# Shaping a Nanobody to a Putative Zinc Ribbon Protein

The target is a putative zinc ribbon domain-containing protein from Bacteria; the sequence shown may be one domain of it.

Target sequence: MEERKFCQCCGMPLDKPADAGTEANGSPSADYCRYCYQKGAFTAPDATMDDIIAFNLKFNAENGHPFGPQEEAEKMMRSWFPTLKRWQKA

The binder is a nanobody, numbered sequentially along the chain shown.

Starting design: QVQLVESGGGLVQSGDSLRLSCTASGRTASIAVMGWYRQAPGKRRELVADIIFESSTNYADSVKGRFTISRDNTKDTVYLQMNSLKPEDTAVYYCNAETSMLGTQYWGKGTQVTVSS

The two are predicted to dock like this:
């Protein structure tokens, strides 16, 4: 089985070429989705990890809870997101 | 679950300006992208401009330097300032919104822009 990749900013699955963001030269990002990363830059460069989790929880509530109940989705993201490249300590 | 209402279209002369507005209502908190597409008779709908959140913009080559997209998330509203209009810009302009992640798209009913020479 192929390893599934996720956006290293917001956790979105990167299942299709169109899901990828873009580097400054237009080539597809290996790490970030099109909603988080465009032309070599984050679309919300000042956002904190908490800001991204909050946005994802609003998405979850508005779209029928595709990530499961709100409390469980939040716990999962708070456990997982610190391991994502954008949120790791340098 | 999201409704988009455009305004600002009309008939103008070559060289004029117009400003389009589109307001989203409903379950808008998950919207990542708002933008404008246009369709002239007998042509495919084409992207004119979009904006991801409030800062990451894209423009069609044919409108670069003449059109400016901006977004006010406090009003769930996207604007398209269209300067130096040409007859080639004549089309129905559609507002579009796209959610993050699932990429669910919503479309407005469109507003006619007609540019006479």

Every structure and every outcome described here is computed by a structure prediction model; nothing has been measured in an assay.

## CDR1 and CDR3 beside Phe59

The first candidate carries the substitution Ser30→Thr, in the binder's CDR1. It is expected to hurt, so the starting design remains the running best. Ser30 packs against the target's Phe59, its side chain hydrogen-bonds to Glu62 and Asn63, and its backbone also bonds to Glu62. With Thr30 the model no longer places the complex with confidence, so no new contacts can be read. Threonine keeps the hydroxyl but adds a methyl group, and that extra bulk is perhaps what this snug site resists.

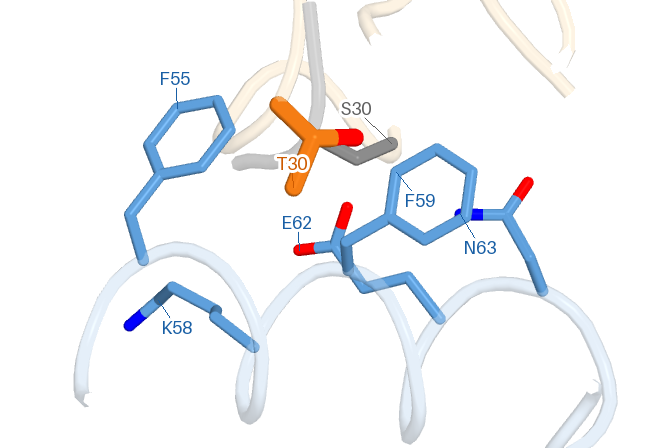
Ser30→Thr in close-up, with the old side chain in gray, the new one in orange and the target's Phe55, Lys58, Phe59, Glu62 and Asn63 in blue. The close-ups each come from a single predicted structure, whose polar contacts are dashed; the discussion ignores those that don't recur across predictions.

The next candidate makes the substitution Thr99→Tyr in CDR3. Predicted affinity is far lower, and the running best is unchanged. Thr99 has only slight contact with the target's Tyr35 and Phe59, so little is lost by removing it. The likelier problem is what arrives: a large aromatic ring where a small side chain sat, which may not fit between the loop and the target. The model finds no dependable arrangement for Tyr99.

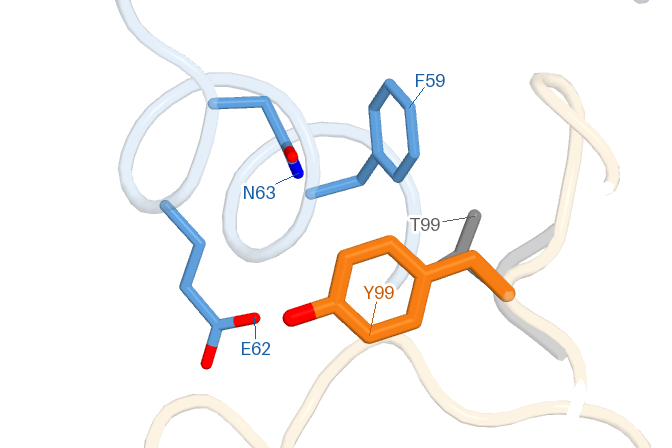
Thr99→Tyr, shown with the target's Phe59, Glu62 and Asn63.

## CDR1 along the helix, CDR2 at Phe55

Two substitutions come together in this candidate: Arg27→Asn in CDR1 plus Phe53→Lys in CDR2. The pair is predicted to be harmless, with affinity about the same, and it is not carried forward. Arg27 packs on the target's Glu62 and its side chain hydrogen-bonds to that residue's backbone; Asn27 keeps the packing but loses the bond. Phe53 packs on the target's Phe55, while Lys53 touches both Phe55 and Thr43. The two effects may be small or may offset each other, and the pair cannot say which.

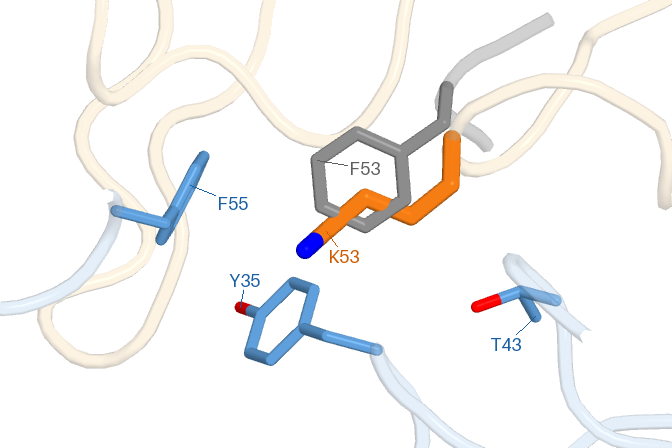
Phe53→Lys near the target's Tyr35, Thr43 and Phe55.

Ser30 is changed once more, this time as Ser30→Ala. The substitution is predicted to be strongly harmful, and the running best stays. Alanine is slightly smaller than serine and has no hydroxyl, so it cannot make the side-chain hydrogen bonds to the target's Glu62 and Asn63. That loss probably accounts for much of the drop, although the model offers no trustworthy pose in which to check it. Beside the threonine result, it suggests that this position needs both the hydroxyl and the small size.

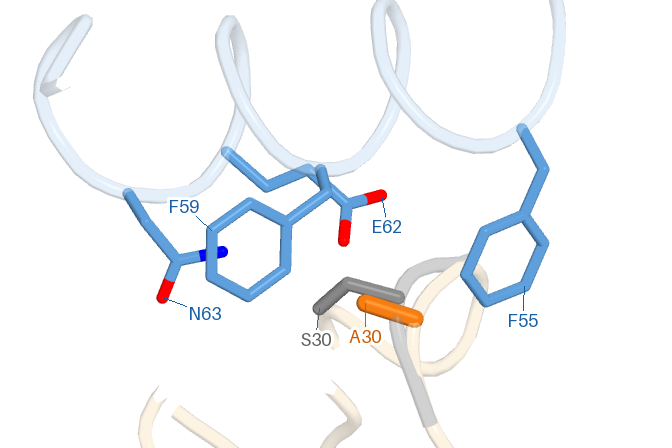
Ser30→Ala, with the target's Phe55, Phe59, Glu62 and Asn63.

One position earlier in CDR1, a candidate tests Ala29→Val. It is expected to hurt badly, and the running best does not change. Ala29 lies against the target's Lys58, and its backbone hydrogen-bonds to Glu62. Valine could in principle make the same backbone bond, but its side chain is larger and branched, which may push the loop away from the helix. The predicted complex is too uncertain to show where Val29 would go.

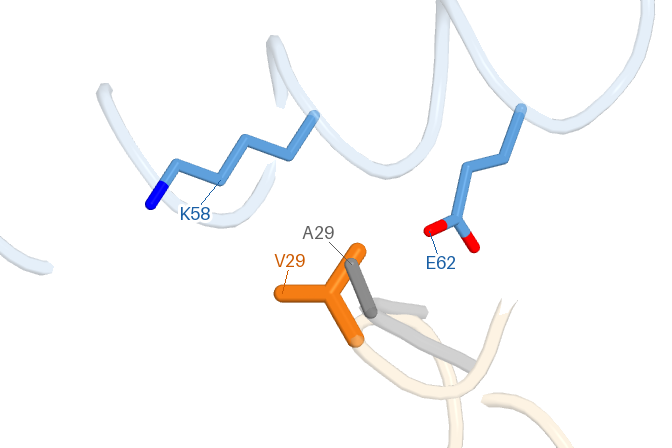
Ala29→Val, facing the target's Lys58 and Glu62.

Arg27 is now substituted alone, as Arg27→Val. Predicted affinity is much lower, and the running best is kept. Valine cannot replace the hydrogen bond from the arginine side chain to the backbone of the target's Glu62, and it sets a greasy surface beside an acidic residue. Asn27, which also lacks that bond in its modelled pose, was tolerated alongside Lys53, so the mismatch in polarity may matter more than the missing bond. Val27 itself has no reliable modelled position.

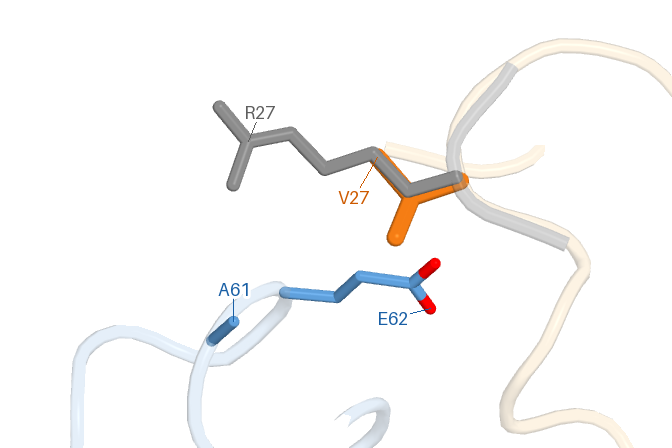
Arg27→Val, near the target's Ala61 and Glu62.

## CDR2 and CDR3 across the aromatic patch

In CDR2, the next candidate makes the substitution Phe53→Leu. It is predicted to be helpful, and the design with Leu53 becomes the running best. Both side chains pack on the target's Phe55, so the listed contacts do not explain the gain. One possibility is that leucine, being smaller and more flexible, covers this surface with less crowding.

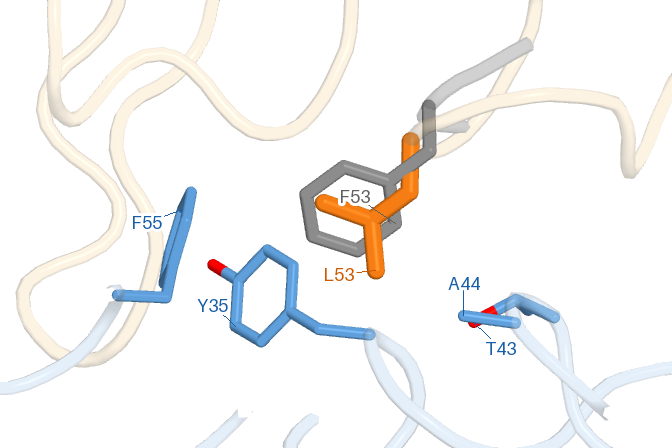
Phe53→Leu, with the target's Tyr35, Thr43, Ala44 and Phe55.

A double candidate follows, joining Ile52→Gln in CDR2 with Ser100→Met in CDR3. Together they are expected to hurt severely, and the running best stands. Ile52 packs on the target's Tyr35, Gln38 and Thr43, while Ser100 packs on Tyr35 and Phe55. Neither replacement is placed with any confidence. Putting a polar glutamine where a greasy isoleucine was buried is a plausible cause, but methionine may share the blame, and the pair does not separate them.

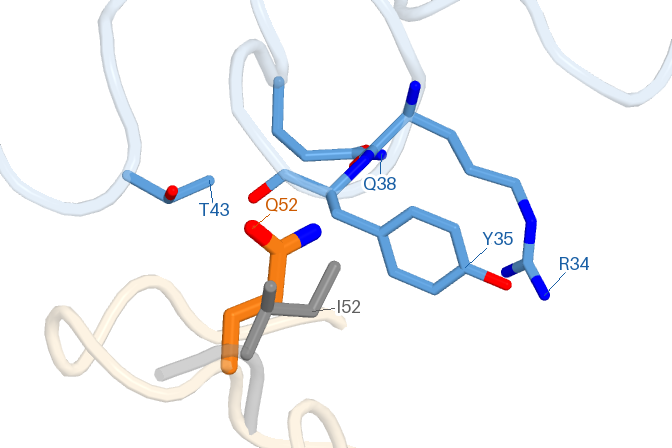
Ile52→Gln laid onto the earlier design's pose, with the target's Arg34, Tyr35, Gln38 and Thr43.

CDR3 is altered next at its inner edge, by Leu102→Tyr. The substitution is predicted to be very harmful, leaving the running best in place. Leu102 packs on the target's Phe59 and Asn63. Tyrosine is also able to pack on an aromatic ring, but it is longer and rigid, and the space that holds leucine is probably too small for it. The model does not settle on a pose for this variant.

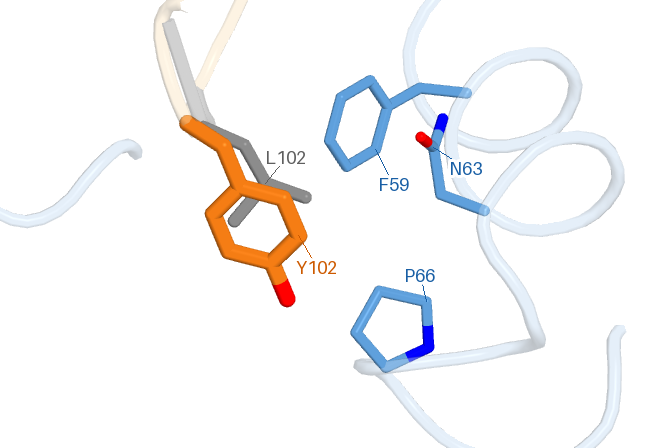
Leu102→Tyr, beside the target's Phe59, Asn63 and Pro66.

Back in CDR1, Ala29→Ser is a much smaller change than the valine tried there before. Even so, predicted affinity falls far below the running best, which is retained. Ala29 still packs on the target's Lys58 and bonds through its backbone to Glu62. Serine adds only a hydroxyl, and the contacts do not explain why that costs so much. With no confident pose for Ser29, the safest reading is that the position tolerates little beyond alanine's methyl group.

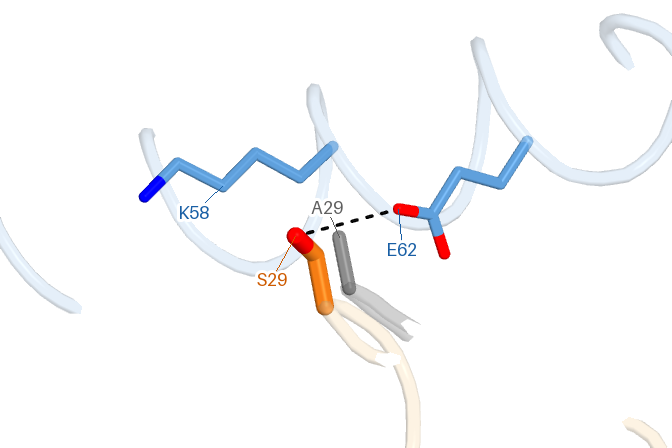
Ala29→Ser, with the target's Lys58 and Glu62.

## The tip of CDR3

Ser100→Tyr places a large aromatic side chain at the tip of CDR3. It is expected to help, and the design carrying it becomes the running best. Ser100 packs on the target's Tyr35 and Phe55. Tyr100 keeps both and adds Cys10, Met12 and Phe59, along with a hydrogen bond to Asn56, while the binder's Leu53 gives up its contact with Phe55. The broad ring with its polar hydroxyl probably suits a surface that mixes aromatic residues with an asparagine.

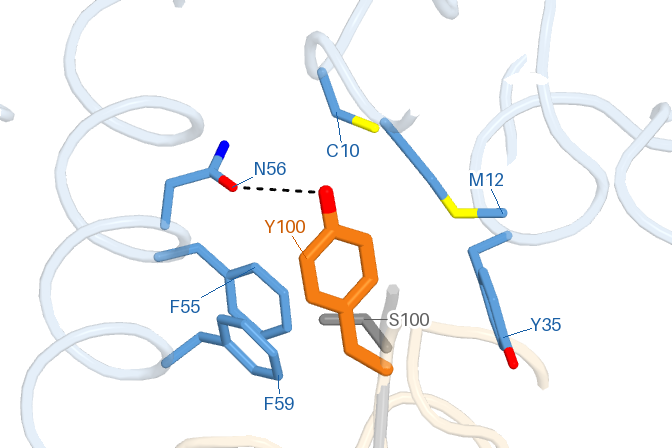
Ser100→Tyr among the target's Cys10, Met12, Tyr35, Phe55, Asn56 and Phe59.

Its neighbor is changed in the following candidate, Met101→Arg. Predicted affinity is higher, and Arg101 joins the running best. Methionine and arginine both pack on the target's Met12, Phe59 and Phe67, and Tyr100 loses its touch on Met12, so the contact list does not account for the gain. Perhaps arginine's long chain covers the greasy residues while its charge remains in water.

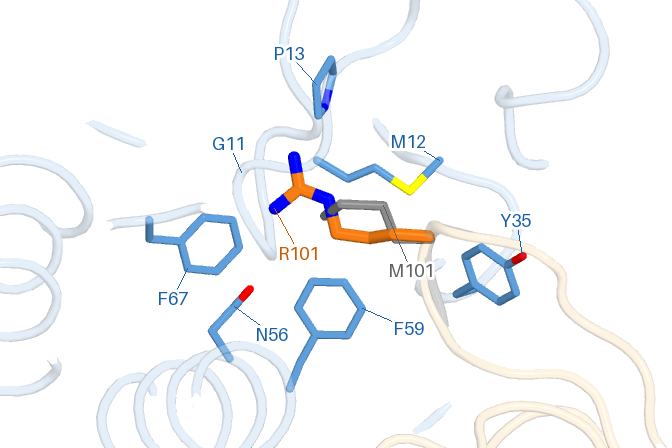
Met101→Arg, with the target's Gly11, Met12, Pro13, Tyr35, Asn56, Phe59 and Phe67.

## CDR2 at Thr43 and Lys39

This candidate pairs Ser56→Gly with Asn58→Asp, both in CDR2. The combination is predicted to be helpful and is carried forward as the running best. Ser56 packs on the target's Thr43, and Gly56 hardly meets it. Asn58 has only a marginal contact with the target's Lys39, whereas Asp58 forms a salt bridge with it. The attraction of opposite charges is the likelier source of the gain, though the two substitutions are not tested apart.

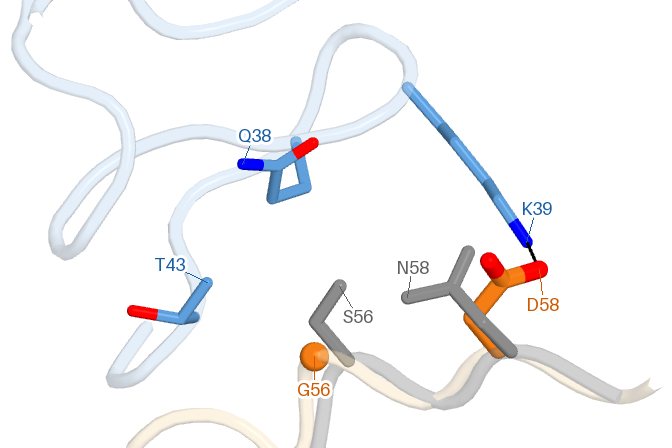
Ser56→Gly plus Asn58→Asp, near the target's Gln38, Lys39 and Thr43.

## The Tyr35 and Phe59 contacts

Ala32→Ser in CDR1 and Leu102→Val in CDR3 are tried as a pair. They are expected to hurt, and the running best is unchanged. Ser32 packs on the target's Tyr35 just as Ala32 does. Val102 still reaches Phe59 but no longer Asn63, which leucine touches as well. The shorter valine may therefore leave a gap, but the serine cannot be cleared of blame.

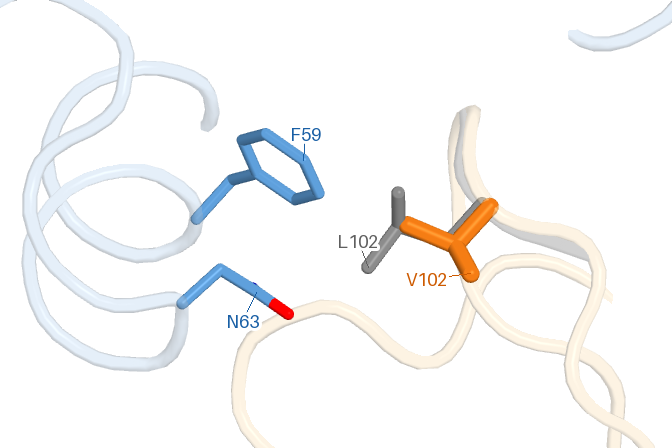
Leu102→Val, with the target's Phe59 and Asn63.

At the CDR3 tip, Arg101→Phe swaps the charged chain for an aromatic ring. Predicted affinity is lower, and Arg101 is kept. Both side chains pack on the target's Met12, Pro13, Phe59 and Phe67. Around Phe101, Leu53 regains Phe55 and Tyr100 regains Met12, but Tyr100 loses its hydrogen bond to Asn56. That lost bond may be part of the cost, since the greasy contacts are no poorer.

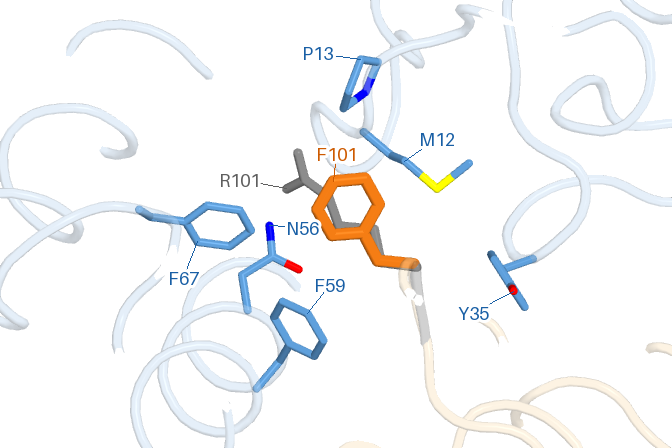
Arg101→Phe, with the target's Met12, Pro13, Tyr35, Asn56, Phe59 and Phe67.

## CDR2 facing Thr43

The last candidate places a bulky side chain in CDR2, Gly56→Ile. It is predicted to be harmful, and the running best stands. Gly56 only grazes the target's Thr43, and Ile56 finds no lasting contact of its own. Leu53 gains packing on Phe55 and the binder's Glu98 gains packing on Tyr35, yet these do not make up the difference. A large greasy side chain with nothing to cover is probably a burden here.

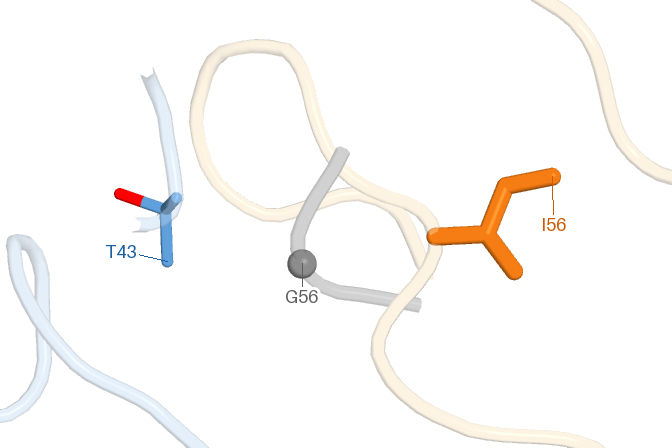
Gly56→Ile, facing the target's Thr43.

## The complete interface

The overall best is the candidate that introduced Gly56 and Asp58. It differs from the start by Phe53→Leu, Ser56→Gly and Asn58→Asp in CDR2, and by Ser100→Tyr and Met101→Arg in CDR3. Its predicted affinity is far higher than that of the starting design, and its modelled pose is confident.

Final design: QVQLVESGGGLVQSGDSLRLSCTASGRTASIAVMGWYRQAPGKRRELVADIILESGTDYADSVKGRFTISRDNTKDTVYLQMNSLKPEDTAVYYCNAETYRLGTQYWGKGTQVTVSS

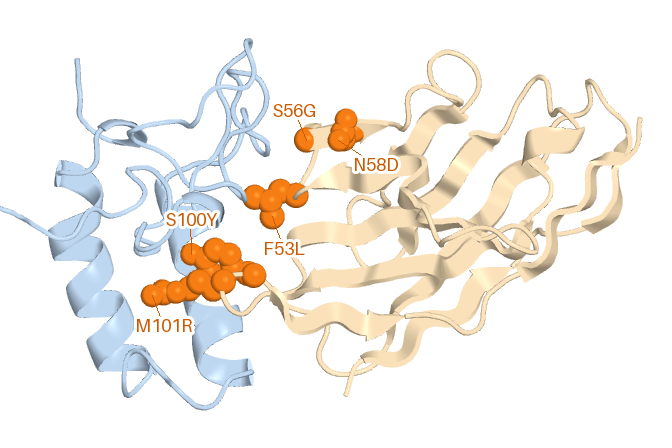
The whole complex, with the target in pale blue, the binder in pale orange and the side chains that differ from the start as orange spheres.

## What this target wants from a binder

The predictions favor a CDR1 that fits closely along the target's Lys58, Phe59 and Glu62. Position 29 should stay alanine, since both valine and serine are costly there. Position 30 should stay serine, small and with a hydroxyl for Glu62 and Asn63. Position 27 should avoid valine beside Glu62; arginine serves well, and asparagine was tolerated in a pair.

In CDR2, leucine is favored over phenylalanine at position 53. Aspartate at 58 is a promising partner for the target's Lys39, although its gain came together with Gly56. Position 56 does better with glycine than with isoleucine. Ile52 is best left greasy, a cautious lesson because glutamine was tried only alongside another change.

In CDR3, tyrosine at 100 suits the pocket of Tyr35, Phe55, Asn56 and Phe59, and arginine at 101 is preferred to methionine or phenylalanine over Met12 and Phe67. Leucine at 102 fits against Phe59, where tyrosine is too much and valine, judged only in a pair, may be too little. Position 99 should not carry a tyrosine. Glu98, in a salt bridge with the target's Arg34, was never varied, so keeping it is prudent rather than proven.

The broader lesson is to add size or charge where the target offers a partner, and to avoid bulk where the fit is already close.